Minibinder design against FliT

The site on the flagellar protein FliT, from an unclassified Bacteroidota, posed a mixed chemical problem. Its helices presented aromatic and aliphatic side chains flanked by charged ones, beside a loop rich in glycine and acidic residues. A binder had to cover the nonpolar surface while accommodating its polar surroundings. All structures and binding outcomes here were computational predictions, not experimental measurements.

Target sequence: MSTSDRLDTLLRLGRQIREAAQAEEWDRATDLVTRRTKAFQKIGDEGEEGTSPSDMDRRKLQALFAQNESLAELFRCRRDEIEDELAQIGSLRRAQSSYRENSTESGALHDDLTG

Starting binder: MRFETVEELLDYIRRERFTQVMMIPEEDGRATVYAYRLEGEDGWVLRRLELRVSEERYDEAYDRAMAVVRQ

Computed backbone of the complex, before any changes:
């Protein structure tokens, strides 16, 4: 598989991730992110300085950097929404548990908040 | 190339004058970082790097790396 084909695959996966997120299909979006991450492992594996591929590969790579920035923001916003919801639930749980957890200073939110 | 701290990664990005980064979270407390710059008239450099970073600190590391390349 050529570098150009690998870049096309990554760009397609990125579009599919955005489409899944827009449809609020978050399990699908997460599965697609896993696939995209694995596909990244085949790019730049031996990459060092100096050699220019075609202009088309350069444009695709630059598009990929822009896409990744957009997707990172999308998932950050989703995590923030989840954290806000859990913080409201956590206020109730802190009231219930502070009586027991006074000495440990443990966090009020569960680790699954990030998932 | 592997970095044990965000500070080492940022120093490297600055020193090498990379202009774009993307960060891909990995399992087991690591992230893959791709750094990019134009070189000369027609060339470019792409580096694949690895950073040790917990899930909890990933967003901060990402934001700091983006801030460096956007200076």
């Amino acid at each position: 598989m050529s570098t150009s084909d690998r870049l096309d695959t990554l760009l397609r996966l990125g579009r599919q991730i955005r489409e899944a997120a827009q449809a609020e299909e978050w399990d699908r979006a997460t599965d697609l992110v896993t696939r995209r991450t694995k596909a990244f492992q085949k790019i730049g594996d031996e990459g060092e300085e100096g050699t220019s591929p075609s202009d088309m590969d350069r444009r695709k790579l630059q598009a990929l950097f822009a896409q990744n920035e957009s997707l990172a923001e999308l998932f950050r916003c989703r995590r923030d929404e989840i954290e806000d919801e859990l913080a409201q639930i956590g206020s109730l749980r802190r009231a219930q548990s502070s009586y027991r957890e006074n000495s440990t200073e443990s966090g009020a939110l569960h680790d699954d908040l990030t998932g | 190339m592997r970095f044990e701290t965000v500070e080492e990664l940022l120093d490297y990005i600055r020193r090498e004058r990379f202009t774009q980064v993307m960060m891909i979270p990995e399992e087991d407390g690591r992230a893959t970082v791709y750094a990019y710059r134009l070189e000369g008239e027609d060339g470019w450099v792409l580096r694949r790097l690895e950073l040790r970073v917990s899930e909890e600190r990933y967003d901060e590391a990402y934001d700091r790396a983006m801030a460096v390349v956007r200076q």

Each round mutated the incumbent, the best binder so far, and was compared with it. Residues belong to the binder unless identified as the target's.

Round 1. Glu16, in the first helix and without steady target contact, was changed to Gln. The variant ranked about the same and was set aside. Gln made no steady contact either, so this charge probably mattered little.

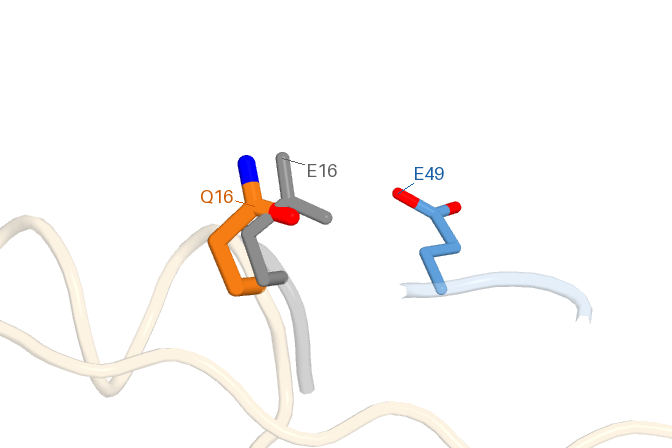
Glu16 to Gln near target Glu49, with the old side chain gray, the new one orange and target residues blue. These views use one predicted model apiece and draw its polar contacts as dashes; the text goes by what most predictions agree on, which may be fewer bonds.

Round 2. Gln20 to Val altered a first-strand residue that lay against target Phe65. The design ranked worse, and the model could not place it confidently. Short, branched Val may have lacked the reach to cover the ring.

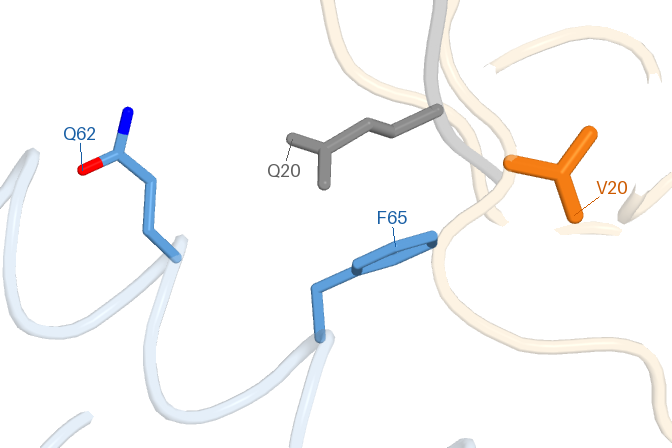
Gln20 to Val, with target Gln62 and Phe65.

Round 3. Gln20 to Trp put a large aromatic at the same contact with target Phe65. This was computed to be strongly unfavorable, and no reliable pose emerged. With both Val and Trp faring poorly, the position seemed to suit a slender, flexible, polar side chain.

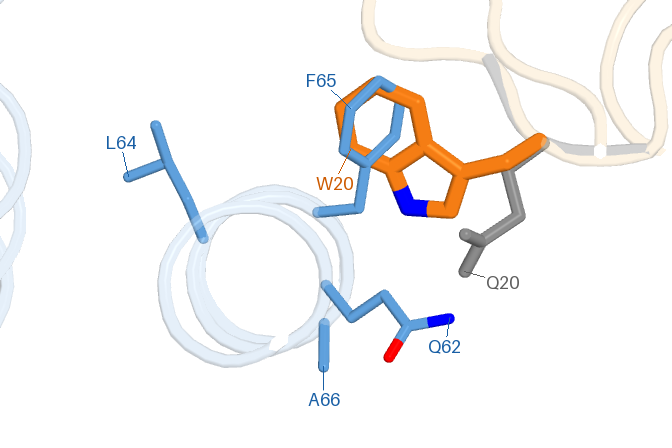
Gln20 to Trp, overlaid on the earlier pose, with target Gln62, Leu64, Phe65 and Ala66.

Round 4. Val21, on the first strand, only grazed target Phe65 before its mutation to Tyr. The change was predicted to weaken binding and left the pose uncertain. So marginal a contact explained little, though the larger ring may have disturbed the binder's own packing.

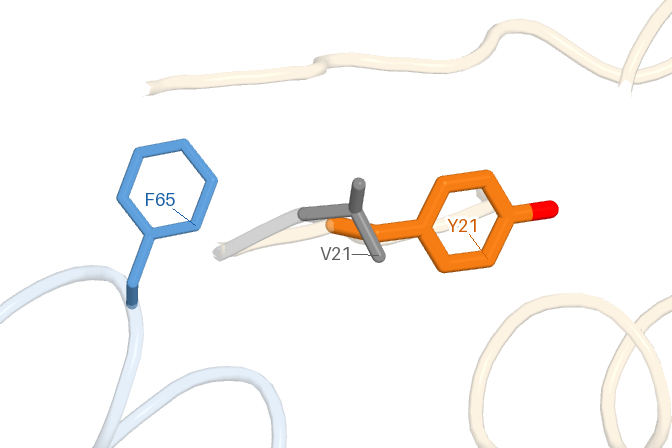
Val21 to Tyr, with target Phe65.

Round 5. Asp63 to Gln removed a second-helix charge that formed a salt bridge with target Arg76. The ranking hardly moved, and Asp stayed. Gln only brushed the arginine, suggesting that this bridge contributed little.

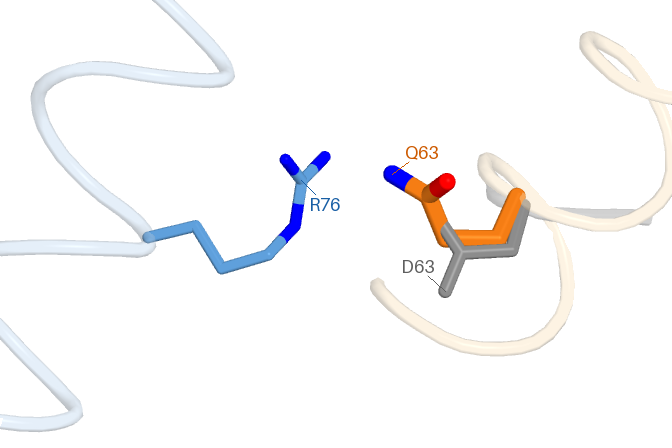
Asp63 to Gln, with target Arg76.

Round 6. Val21 to Tyr, Tyr36 to Gln and Asp63 to His were combined. Val21 had grazed target Phe65, second-strand Tyr36 had covered target Leu61, Gln62 and Phe65, and Asp63 had paired with target Arg76. The variant ranked far worse and had no dependable pose. Tyr21 was already unfavorable alone, and polar Gln36 plausibly suited the nonpolar patch poorly, but the blame could not be divided.

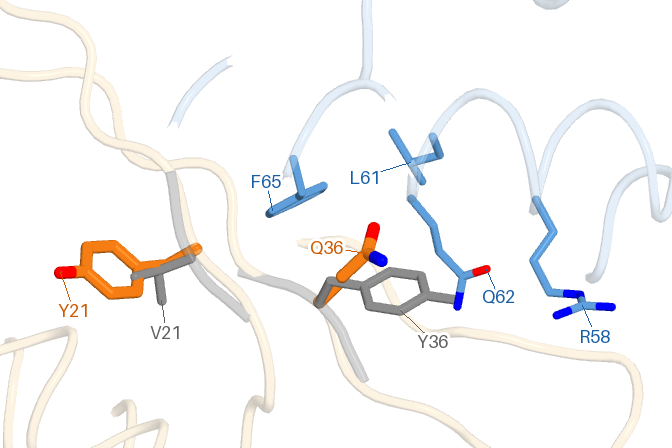
Tyr36 to Gln and Val21 to Tyr, overlaid on the earlier pose, with target Arg58, Leu61, Gln62 and Phe65.

Round 7. Tyr62, resting on target Ala72 from the second helix, became Glu. The modelled interface deteriorated, and the binder's placement was uncertain. Exchanging a ring for a carboxylate probably sacrificed packing and may have brought like charge near target Glu69.

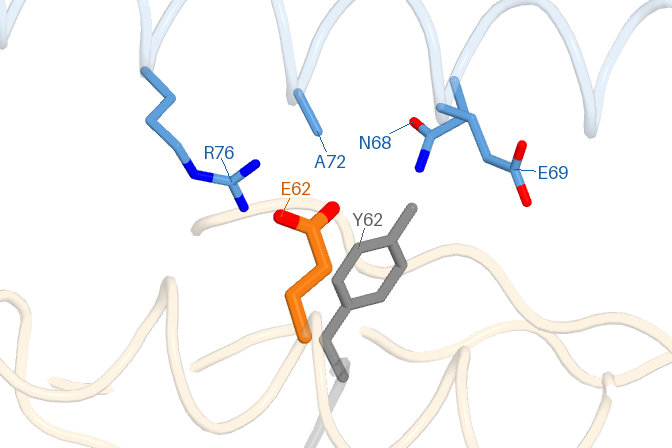
Tyr62 to Glu, with target Asn68, Glu69, Ala72 and Arg76.

Round 8. Leu46 to Ala shortened a third-strand side chain that met target Ile43 and Phe65. It ranked worse, without a trustworthy pose. A methyl group was probably too small to fill the space between those hydrophobic residues.

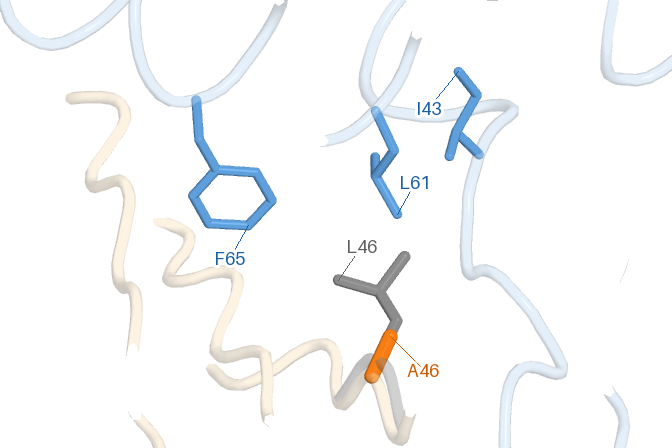
Leu46 to Ala, overlaid on the earlier pose, with target Ile43, Leu61 and Phe65.

Round 9. Met22 to Lys replaced a first-strand residue nestled against target Phe40, Phe65 and Asn68. The mutation was predicted to weaken binding greatly, and the model settled on no firm pose. Lys has a similar reach, but burying its charge among aromatic rings was likely costly.

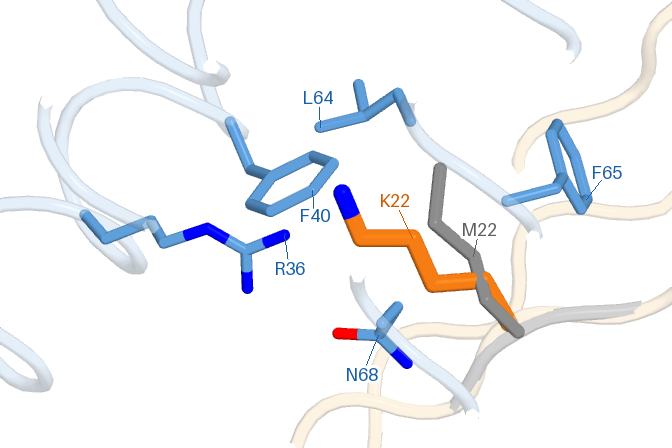
Met22 to Lys, overlaid on the earlier pose, with target residues including Phe40, Phe65 and Asn68.

Round 10. Val45, on the third strand and in contact with target Glu49, was mutated to Lys. The design ranked far better and became the incumbent. Lys only skimmed target Glu46 and Gly47, while Trp44 gained target Thr51 and Tyr36 lost target Gln62. These contacts hardly explained so large a gain, although a positive charge may have suited the acidic loop in this design.

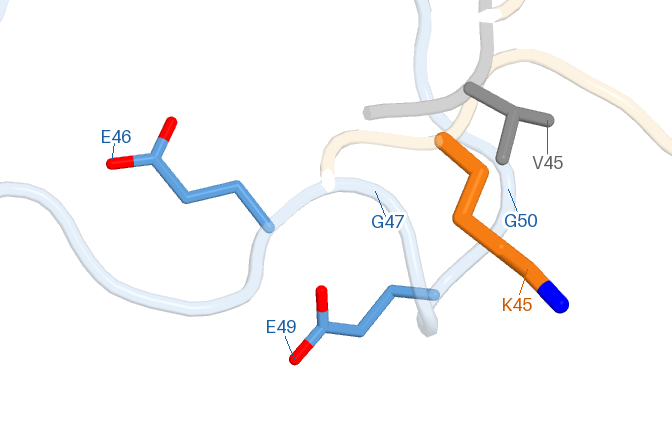
Val45 to Lys, with target Glu46, Gly47, Glu49 and Gly50.

Round 11. Trp44 to Tyr changed a third-strand ring that lay along the target loop at Glu46, Gly47, Thr51, Ser52 and Pro53. The mutation was computed to be unfavorable and was dropped. Tyr instead met target Glu48, Ser52 and Leu61 and made a backbone hydrogen bond with target Gly50. In this background, the smaller ring may have supported the loop less well.

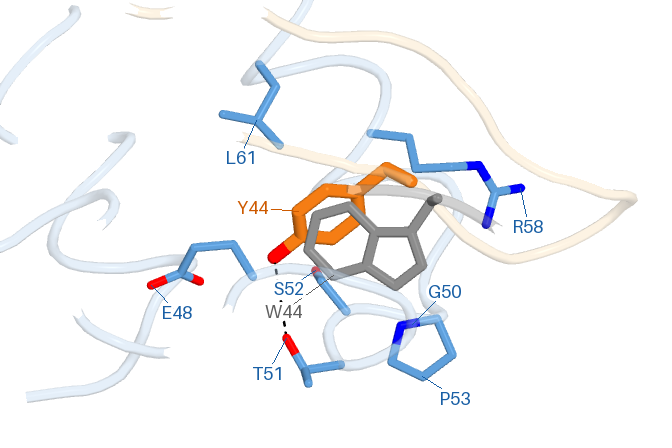
Trp44 to Tyr, with target residues including Glu48, Gly50, Ser52 and Leu61.

Round 12. Lys45, in light contact with target Glu46 and Gly47, became Gln. The variant ranked worse, so Lys remained. Gln had no steady partner, Trp44 lost target Thr51, and Arg48 lost its hydrogen bond to the backbone of target Gln41. This was consistent with charge, more than length, helping here.

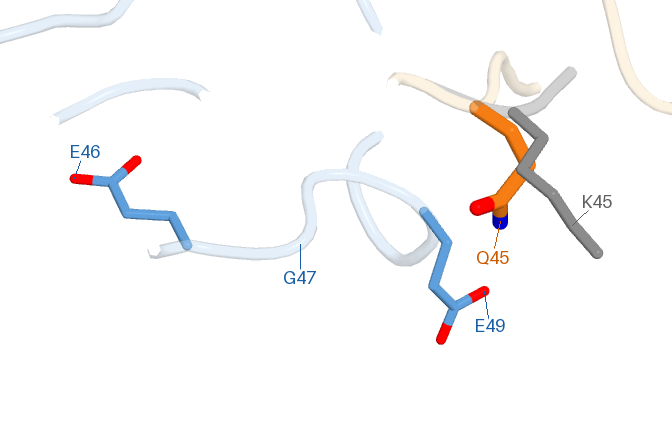
Lys45 to Gln, with target Glu46, Gly47 and Glu49.

Round 13. Glu39 to Leu concerned a second-strand position with no steady target contact. The modelled interface improved, and Leu39 was carried forward. Leu made no steady contact either, but Trp44 gained a backbone hydrogen bond with target Glu48, and Arg48 bonded to the backbone of target Ile43. The effect was presumably indirect, perhaps through reduced repulsion of the acidic loop.

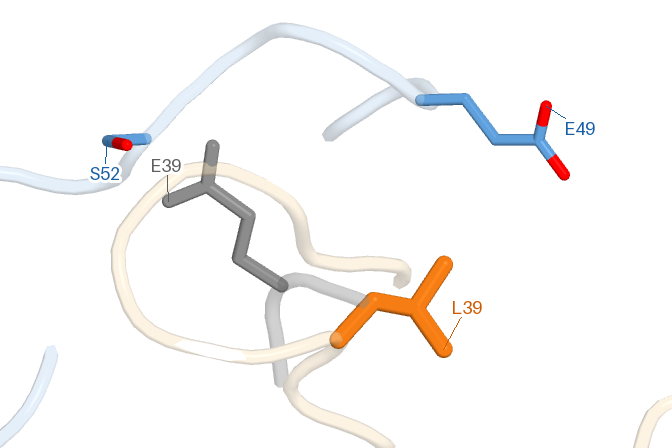
Glu39 to Leu, with target Glu49 and Ser52.

Round 14. Tyr36 to Leu, Trp44 to Tyr and Met66 to Leu were made together. Tyr36 had covered target Leu61 and Phe65, Trp44 had engaged the target's loop and Leu61, and second-helix Met66 had touched target Glu69. The combination was predicted to strengthen binding and became the incumbent. Both leucines kept their predecessors' partners, while Tyr44 hydrogen-bonded to target Glu46 and lay against target Arg58 and Leu61. The backbones of Met23 and Gly40 gained hydrogen bonds to target Asn68 and Arg58, respectively, and Leu38 reached target Gln62. No single mutation could be credited, and since Tyr44 had been unfavorable alone, its effect probably depended on its neighbors.

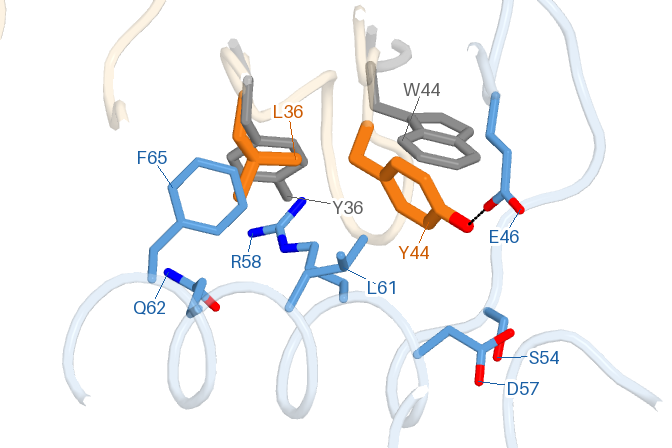
Trp44 to Tyr and Tyr36 to Leu, with target residues including Glu46, Arg58, Leu61 and Phe65.

Round 15. Glu26, a loop residue just reaching target Thr37, was changed to Leu. Predicted binding was essentially unchanged, and the incumbent stood. Leu remained equally peripheral, and Arg48 lost a hydrogen bond to the backbone of target Phe40 at no apparent cost.

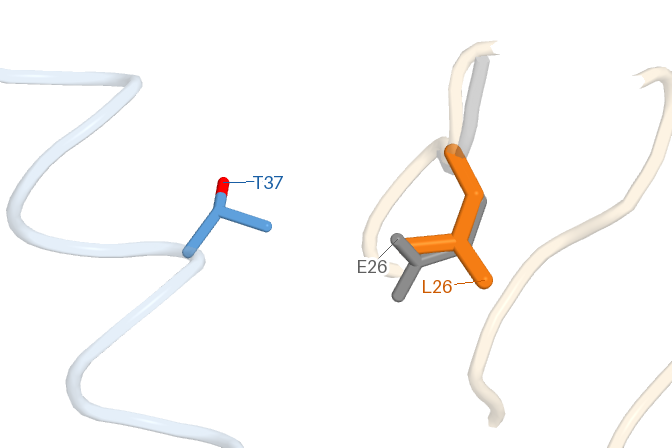
Glu26 to Leu, with target Thr37.

Round 16. Val6 to Leu enlarged a first-helix residue with no steady target contact. The variant ranked level with the incumbent and was not kept. Leu6 also stayed clear of the target, which probably explained the tolerance, although Leu46 lost its packing against target Glu46.

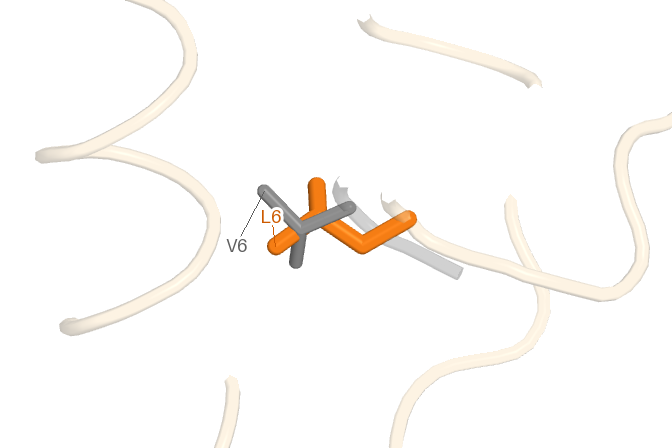
Val6 to Leu, with no target residue close enough to be drawn.

Round 17. Leu38 to Ser, Tyr44 to Lys and Asp59 to Gln were combined. Second-strand Leu38 had lain against target Arg58 and Gln62, and Tyr44 against target Glu46, Arg58 and Leu61. Second-helix Asp59 had touched target Arg76 and formed a salt bridge with target Arg79. The modelled interface deteriorated sharply, and the variant was discarded. Ser38 scarcely reached target Arg58, Lys44 placed positive charge near it, and Gln59 lost the bridge. The backbone hydrogen bonds from Gly40 and Gly43 to target Arg58 also disappeared. New contacts, including a salt bridge from Arg48 to target Asp45, did not compensate. Disruption around target Arg58 was a likely cause, though no mutation was isolated.

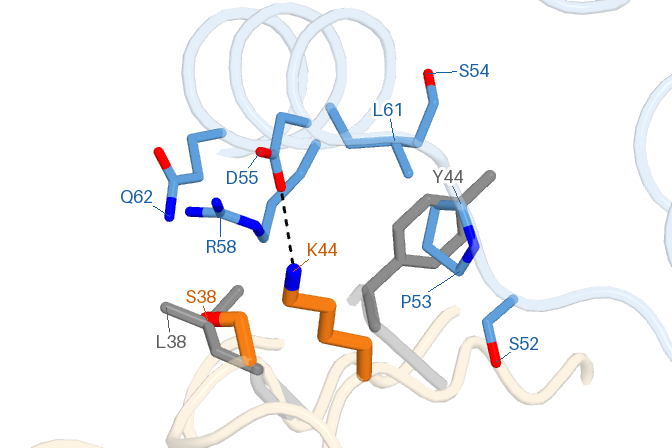
Tyr44 to Lys and Leu38 to Ser, with target residues including Ser52, Arg58, Leu61 and Gln62.

Round 18. Lys45 to Val accompanied Glu50 to Asp on the third strand and Ser54 to Pro in a loop. Lys45 had skimmed target Glu46 and Gly47, and the others had no steady contacts. The result was computed to be roughly neutral, leaving the incumbent in place. Val45 met target Glu48, Asp50 and Pro54 stayed unengaged, and Tyr44 lost its packing on target Glu46. Either the earlier advantage of Lys depended on the background, or the accompanying mutations offset its loss.

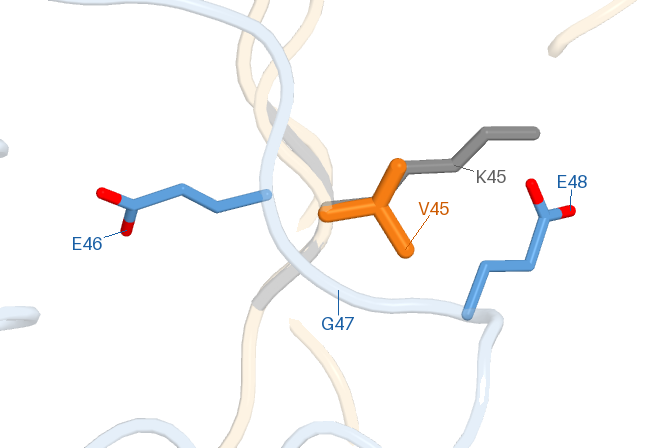
Lys45 to Val, with target Glu46, Gly47 and Glu48.

The best design came from round 14 and carried Tyr36 to Leu, Glu39 to Leu, Trp44 to Tyr, Val45 to Lys and Met66 to Leu. It ranked far better than the start, with a confidently predicted interface.

Final binder: MRFETVEELLDYIRRERFTQVMMIPEEDGRATVYALRLLGEDGYKLRRLELRVSEERYDEAYDRALAVVRQ

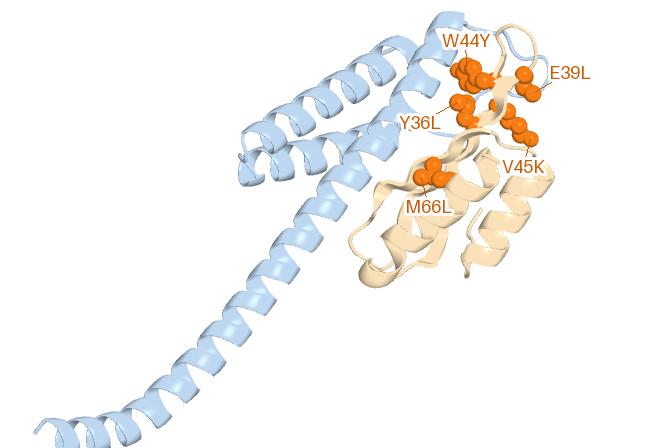
The final complex, with the target pale blue, the binder pale orange and the side chains that differ from the start as orange spheres.

The predictions favored hydrophobic cover for target Phe40, Leu61 and Phe65, supplied by Met22, Tyr34, Leu36 and Leu46, with slender Gln20 alongside and aromatic Tyr62 over target Ala72. Near the acidic loop, they favored neutral Leu39 and, in some backgrounds, positive Lys45. Around target Arg58, the preferred arrangement combined Leu38, an aromatic at position 44 and backbone hydrogen bonds. The salt bridge from Asp63 appeared dispensable. The predictions argued against charge at position 22 or 62, a small side chain at 46, and bulky rings at 20 or 21, and more tentatively against polar replacements at 36 or 38 and positive charge beside target Arg58.